# Substitutions in a minibinder against a Lichtheimia thaumatin-like protein

Target, a thaumatin-like protein from Lichtheimia (possibly one domain of it): MFIKFAMVAYAATSFIINNRVVAAEKSVIVVNQCGHDLQVGYQTNGEPYGQVISVAQGDSTDLPIEDDWAGRVWARKSCDVHDCTLAGAENPASLAEFKMNGADDIDYYDVSFVDGYNLPMRIEPDEMSNDQPSDERHCQPTFCNQTPPCPDDLAFYHAETNDLAGCQSACSRYKEDAYCCTGKYNEPKKCTSNHFARVVKQACPDVYTYPFDDKISVFGCQAESYKVTFCP

Starting binder, 73 residues: KKLKLSDAFKEELKKFFEKYNGDFEEVFPGDDNIITEEQAEKILKFFSKKVEDGDARFLYMEFHFHIRRQLKR

Predicted structure:
């Protein structure tokens, strides 16, 4: 008797929810074009750790995110050396950042090397109307297709193999307020580029290179899906 | 030049100012959704001090997108 009433209540609630206007449906598709398998991390804002999924070489998969998701995506070859539930910084990782259905119903996205980089990355909208504005950062791909040259002082190596694992940002390497844009440097006019940021910006002009790199690095679109390609 | 925001975005900015005990009425007076470049700079400065907060980071990014699009900066 109680089970039947509980099932009816769930059905009625689900039906009412399904009839309400909700945020536009959104998806993030991860594509692995690297020459190896990836451990793909994704983390919703406000959560202390990310989730990890395996994406085999040549495969793609949808991330299980909500339609109003705000978070970041990264990848690593293995979790033995790096904790794959944590994004970059001391263990550098290229980041794809998203805010779905944000201000004015615009989806915001960027490639960020603010916490270093380890892999080439591309983000592009994948199902959008043709009525979108055509400026250079609206519904356009953003990418770093080949990792920049890493300054010697910022190179990060795997301890066991001594293979180059990535490039730390100046903030992650030196932890100084002038590189991290913290303390007395927490204003755009007081915290500008650095030697890491300049090398990255020269090679990949559309990616975030330091915390206040927003004027030329943020992209926006109104699309149903976004594709994040590693090693594009 | 002036920056025009949606009702939803203005409310999100207001909630964030309240979270950090900021004076939203100082930077966004009145009931319309239009602010000057000077007011936009004050909002950017407020958020720049909070970029380690993930929500602040995205609001700062979103705000810059609107500045670039509407103010051609």

The site combined target strands carrying Glu97, Lys99 and Tyr108 with loops carrying Asp104, Phe212 and Val218. The binder met it mainly through helix 3, supported by helix 2 and the N-terminal region.

All structures and outcomes here were computed, and none was tested experimentally. Each candidate was built on the current lead, initially the starting binder, and replaced it only if predicted to be better.

## Arg69 to Trp

The binder's Arg69, on helix 3, only grazed the target's Ile106. Changing it to Trp loosened the predicted grip. No reliable pose emerged, and so slight an original contact did not explain the loss.

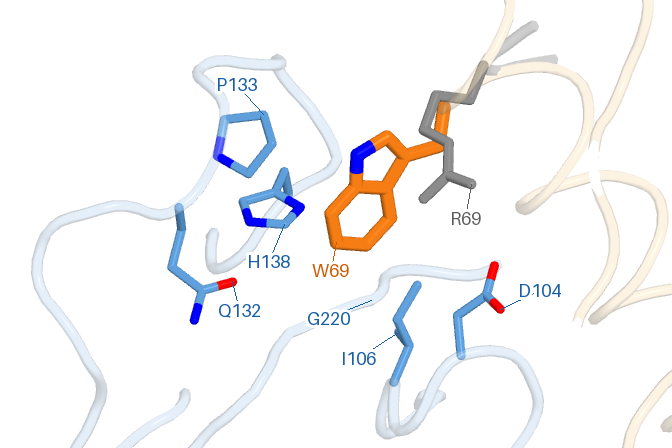
Arg69 to Trp near the target's Ile106 and Pro133, with the old side chain gray, the new one orange and target residues blue. Throughout, dashed lines are the polar contacts of just the one model drawn; a bond that most other predictions lack is treated as absent in the text.

## Ser48 to Thr, Arg57 to Lys, Phe58 to Met, Glu62 to Val

On binder helix 2, Ser48 hydrogen-bonded to the target's Asn186 backbone. On helix 3, Arg57 paired with the target's Glu97 and Asp214, Phe58 lay against Glu97, Phe98 and Lys99, and Glu62 touched Ala103 and Tyr108.

The candidate was predicted to perform worse than the current lead. Its placement was uncertain, and no one substitution could be blamed.

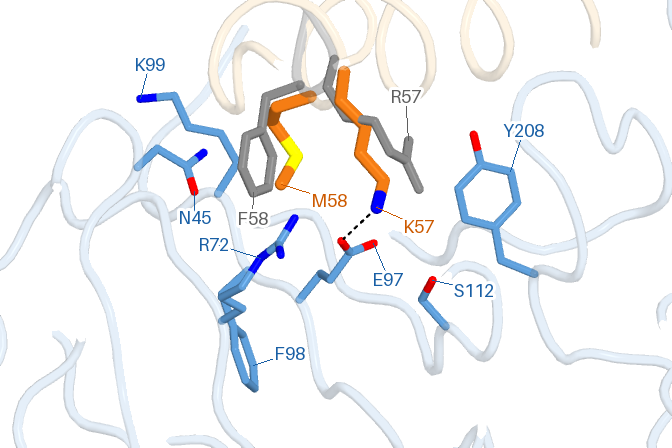
Phe58 to Met and Arg57 to Lys near the target's Glu97, Phe98 and Lys99.

## Met61 to Lys

The binder's Met61, midway along helix 3, rested on the target's Val218. For Lys, the computed call was better, and it became the current lead.

Lys61 kept that contact, reached Tyr208 and formed salt bridges with Glu97 and Asp110. It probably supplied a charge that these acids favored while retaining a long chain for packing.

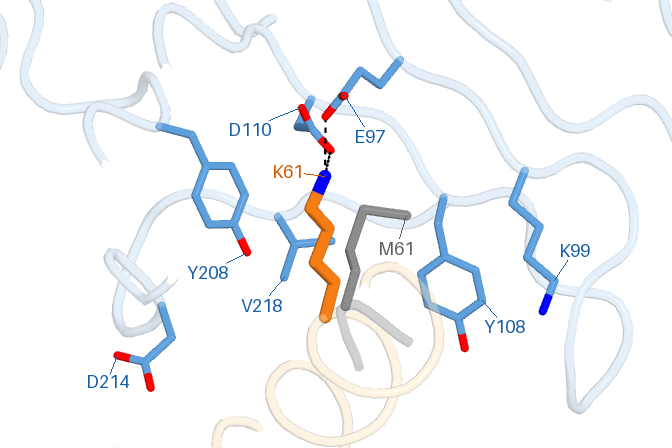
Met61 to Lys beside the target's Glu97, Asp110, Tyr208 and Val218.

## Glu62 to Phe

The binder's Glu62 now formed a salt bridge with the target's Lys99 and touched Tyr108. The Phe variant's predicted binding paralleled the current lead's, so Glu stayed.

The ring met the target's Phe98, Lys99, Tyr108 and Val218, but the binder shifted and its Ser6 lost a hydrogen bond to Asp104. New packing may have offset the lost polar contacts.

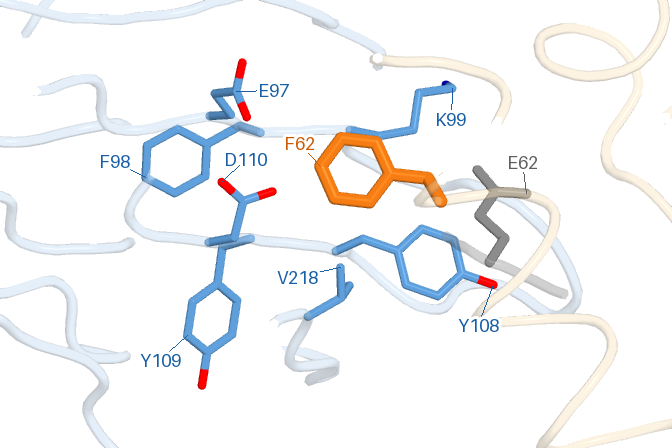
Glu62 to Phe near the target's Phe98, Lys99, Tyr108 and Val218.

## Phe65 to Ile

The binder's Phe65, on helix 3, nestled among the target's Tyr108, Arg137, Val218, Phe219 and Gly220. Replacing it with Ile weakened the predicted hold and left no dependable pose. A shorter, branched side chain probably could not cover this patch as the flat ring did.

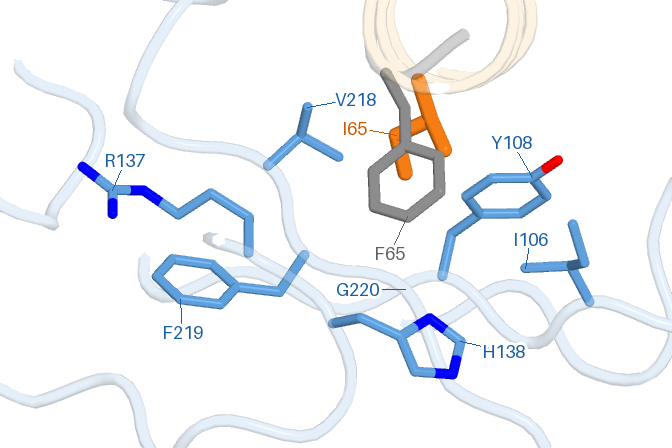
Phe65 to Ile among the target's Tyr108, Arg137, Val218, Phe219 and Gly220.

## Phe9 to Tyr, Glu12 to Met, Phe65 to Tyr, Arg69 to Glu

On binder helix 1, Phe9 touched the target's Ala103 and Glu12 paired with Lys99. Phe65 covered its patch, and Arg69 lay against the target's Pro133. This candidate fared worse than the current lead in prediction.

The binder moved: Tyr9 added the target's Gly102, Met12 and Glu69 made no lasting contact, and Tyr65 retained only Tyr108 and Val218. The added hydroxyl at 65 may have fitted poorly, though it was not tested alone.

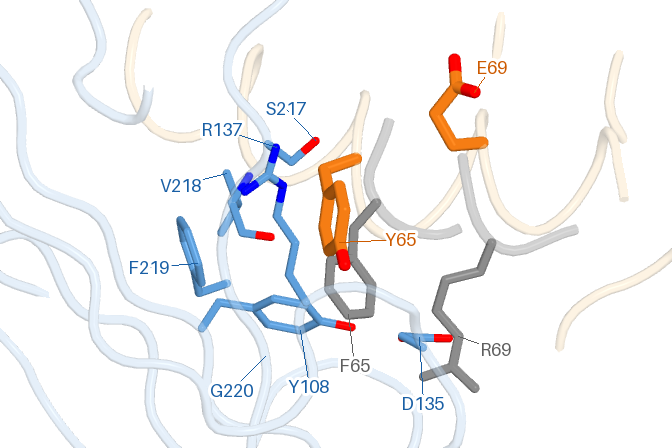
Phe65 to Tyr and Arg69 to Glu near the target's Tyr108, Arg137 and Val218.

## Lys49 to Glu, Lys61 to Ala, Phe65 to Arg, Arg68 to Tyr

The binder's Lys49 paired with the target's Glu187, and Lys61 with Glu97 and Asp110. Phe65 and Arg68 both touched the target's Arg137. The modelled verdict was worse.

No trustworthy pose resulted. Losing the lysines' salt bridges or the ring at 65 could each have contributed.

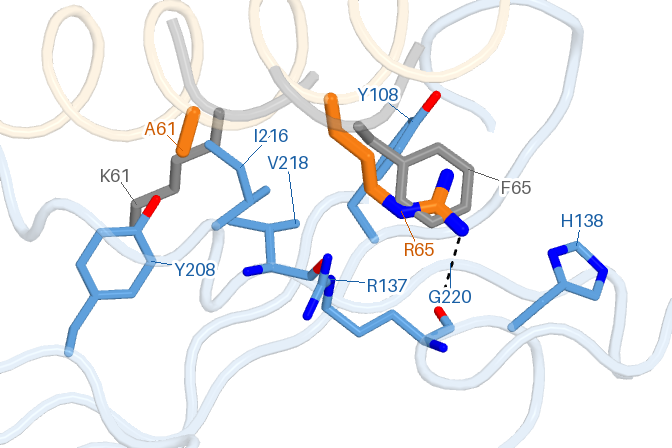
Phe65 to Arg and Lys61 to Ala near the target's Tyr108, Arg137 and Tyr208.

## Lys45 to Tyr, Ser48 to Gly, Lys49 to Ala, Arg57 to His

The binder's Lys45 and Lys49, on helix 2, both paired with the target's Glu187. Ser48 touched Asn186, Pro188 and Phe212, while Arg57 only brushed Val114. The variant's predicted binding fell below the current lead's.

It could not be placed reliably. Glu187 had lost its partners and glycine can destabilize a helix, but these possible causes were not separated.

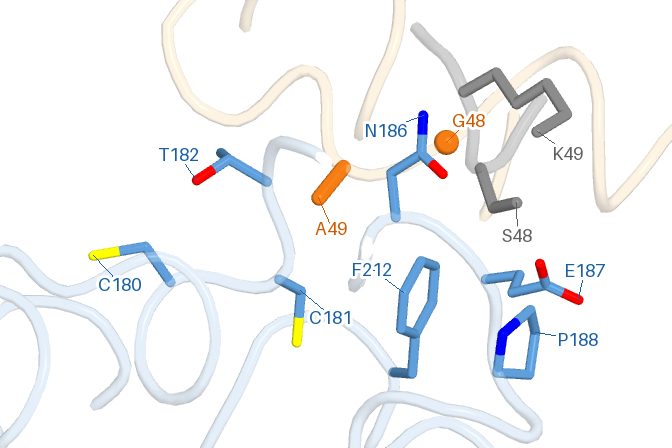
Ser48 to Gly and Lys49 to Ala near the target's Asn186, Glu187, Pro188 and Phe212.

## Phe58 to Trp

The binder's Phe58 lay across the target's Glu97, Phe98 and Lys99. Changing it to Trp tightened the predicted grip greatly, giving a new lead.

Trp58 kept those contacts and extended to Tyr108. The larger ring probably covered the strand surface more fully, outweighing the lost salt bridge between binder Glu12 and target Lys99.

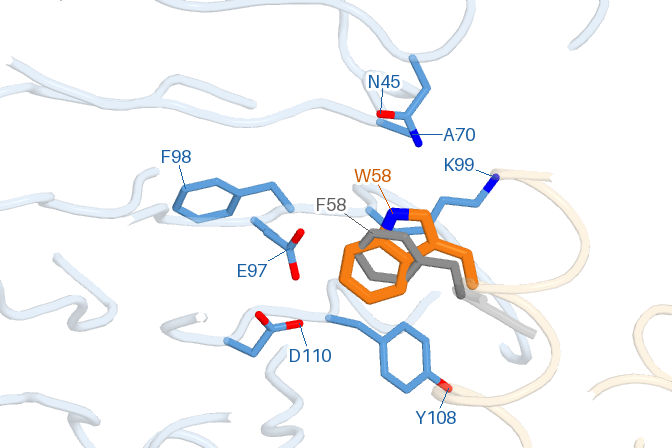
Phe58 to Trp against the target's Glu97, Phe98, Lys99 and Tyr108.

## Glu12 to Lys, Gly54 to Asp, Arg68 to Tyr, Arg69 to Gln

The binder's Glu12 now lacked a stable partner, Gly54 skimmed the target's Asn45, and Arg69 was marginal. Arg68 hydrogen-bonded to the target's Val218 backbone but sat near the like-charged Arg137. The candidate was predicted to perform better, and all four substitutions were kept.

Lys12 met the target's Ala103, Asp54 met Asn45, and Tyr68 lay against Arg137 and Lys215; Gln69 remained peripheral. Relief of charge repulsion was a plausible cause, though not isolated.

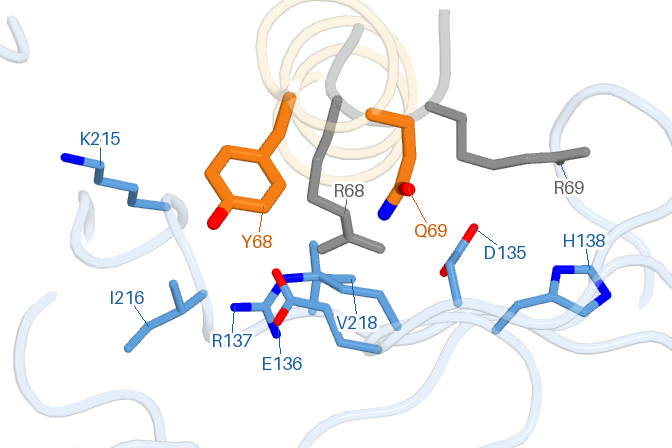
Arg68 to Tyr and Arg69 to Gln near the target's Asp135, Arg137 and Lys215.

## Lys61 to Val

The binder's Lys61 bridged the target's Glu97 and Asp110 and touched Tyr208. For Val, the computed call was far worse.

Val61 reached only Val218, as Met had. Both comparisons suggested that this position needed positive charge delivered to the acids.

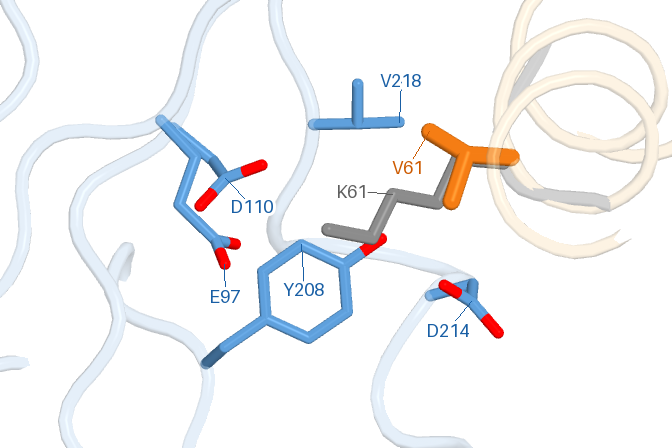
Lys61 to Val near the target's Glu97, Asp110 and Val218.

## Ser48 to Ala

The binder's Ser48 hydrogen-bonded to the target's Asn186 backbone and rested on Pro188 and Phe212. The Ala variant's predicted binding roughly matched the current lead's, and Ser stayed.

Ala kept the packing without the hydrogen bond, suggesting that the hydroxyl contributed little.

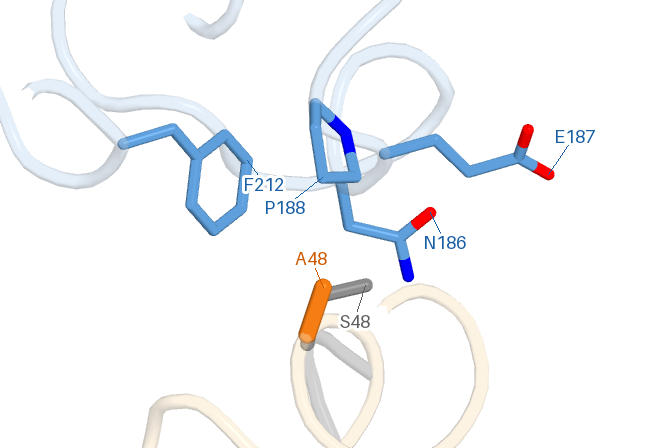
Ser48 to Ala beside the target's Asn186, Pro188 and Phe212.

## Asp54 to Ser

The binder's Asp54, early in helix 3, touched the target's Asn45. Changing it to Ser left the predicted grip about as it was, so Asp remained.

Ser made the same contact, so the negative charge appeared dispensable.

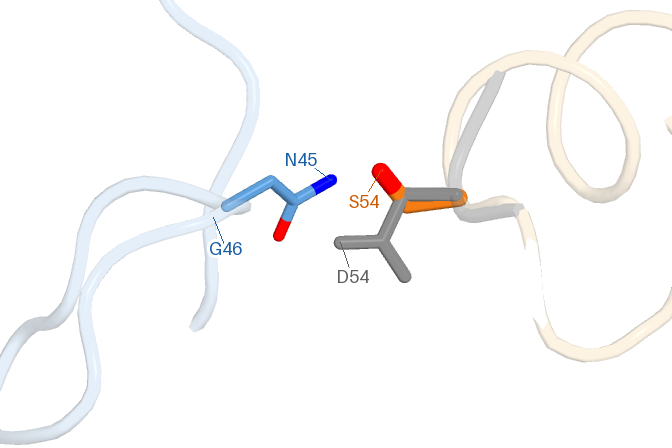
Asp54 to Ser beside the target's Asn45 and Gly46.

## Val51 to Met

The binder's Val51, in the loop between helices 2 and 3, scarcely reached the target's Cys181 and Thr182. The Met form was predicted to perform better and became the current lead.

Met51 settled against the target's Phe212, probably because its longer, flexible side chain could reach the ring from this pose.

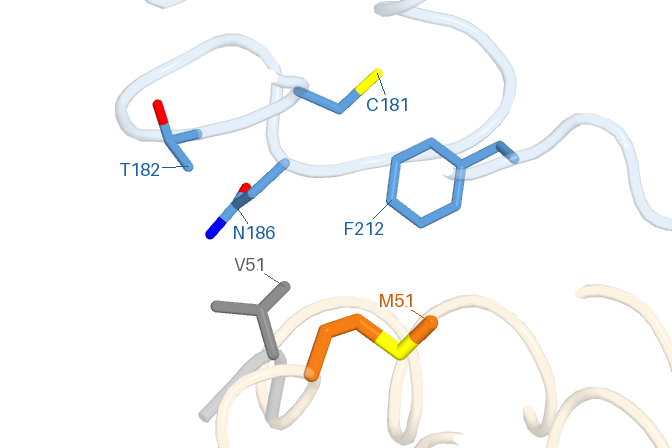
Val51 to Met near the target's Cys181, Thr182 and Phe212.

## Ser6 to Asn, Lys12 to Tyr, Ser48 to Met, Phe65 to Asp

The binder's Ser6 hydrogen-bonded to the target's Asp104, Lys12 grazed Gly102 and Ala103, Ser48 touched Asn186, Pro188 and Phe212, and Phe65 covered its patch. The modelled verdict was far worse.

In a shifted pose, Asn6 bonded to the target's Gly102 backbone, Tyr12 brushed Asn45, and Met48 kept Pro188 and Phe212. Asp65 had almost no contact. Putting a short acid on a largely nonpolar patch was the likeliest cause, though the other substitutions may have contributed.

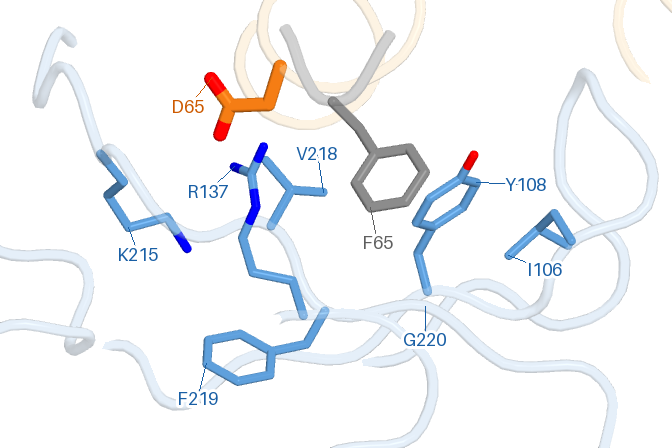
Phe65 to Asp near the target's Tyr108, Lys215 and Val218.

## Ala8 to Ser, Phe16 to Met, Leu44 to Phe, His64 to Ala

The binder's Ala8 lay just within reach of the target's Asp104, and His64 rested on Asp214. Phe16 and Leu44 had no persistent target contact. The variant's predicted binding surpassed the current lead's, and all four substitutions were kept.

Ser8 hydrogen-bonded to Asp104, Ala64 still touched Asp214, and the binder's Arg57 paired with Glu97. Met16 and Phe44 stayed off the interface. The new polar contacts may have helped, but credit could not be assigned.

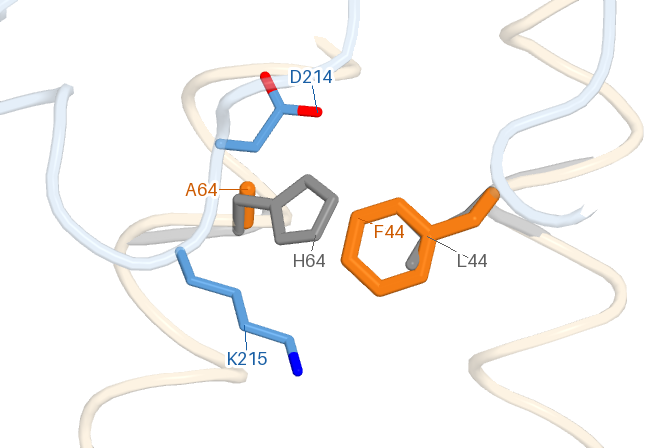
His64 to Ala and Leu44 to Phe, with the target's Asp214 and Lys215.

## The resulting design

This last candidate was the best overall, with a confidently modelled interface and predicted binding far better than the starting binder's.

Final sequence: KKLKLSDSFKEKLKKMFEKYNGDFEEVFPGDDNIITEEQAEKIFKFFSKKMEDDDARWLYKEFAFHIYQQLKR

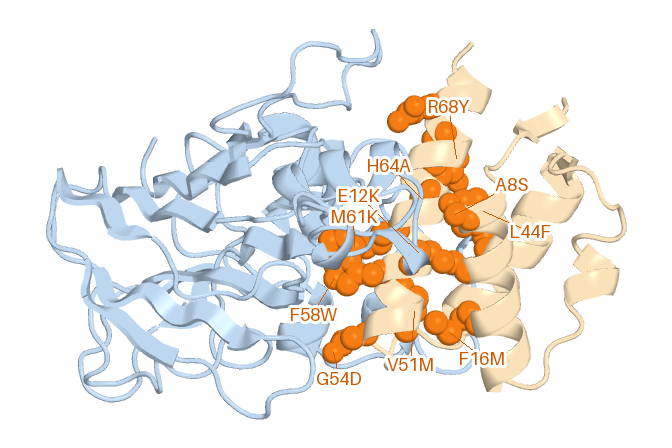
The final complex, with the target pale blue, the binder pale orange and side chains differing from the start as orange spheres.

## What the predictions favor

The predictions favored three anchors on binder helix 3: Trp58 across the target's Glu97 to Lys99 and Tyr108, Lys61 paired with Glu97 and Asp110, and Phe65 on the patch around Val218. Met51 added useful nonpolar packing against the target's Phe212.

Support for other binder positions came only from grouped substitutions or modelled contacts: Lys45 and Lys49 facing Glu187, Ser6 and Ser8 bonding to Asp104, and an uncharged Tyr68 near Arg137. Position 48 accepted Ser or Ala, 54 Asp or Ser, and 62 Glu or Phe.

The changes to avoid were a nonpolar residue at 61, Trp at 69, and replacing Phe65. Every candidate lacking that Phe was predicted to be worse, although only Ile was tried alone.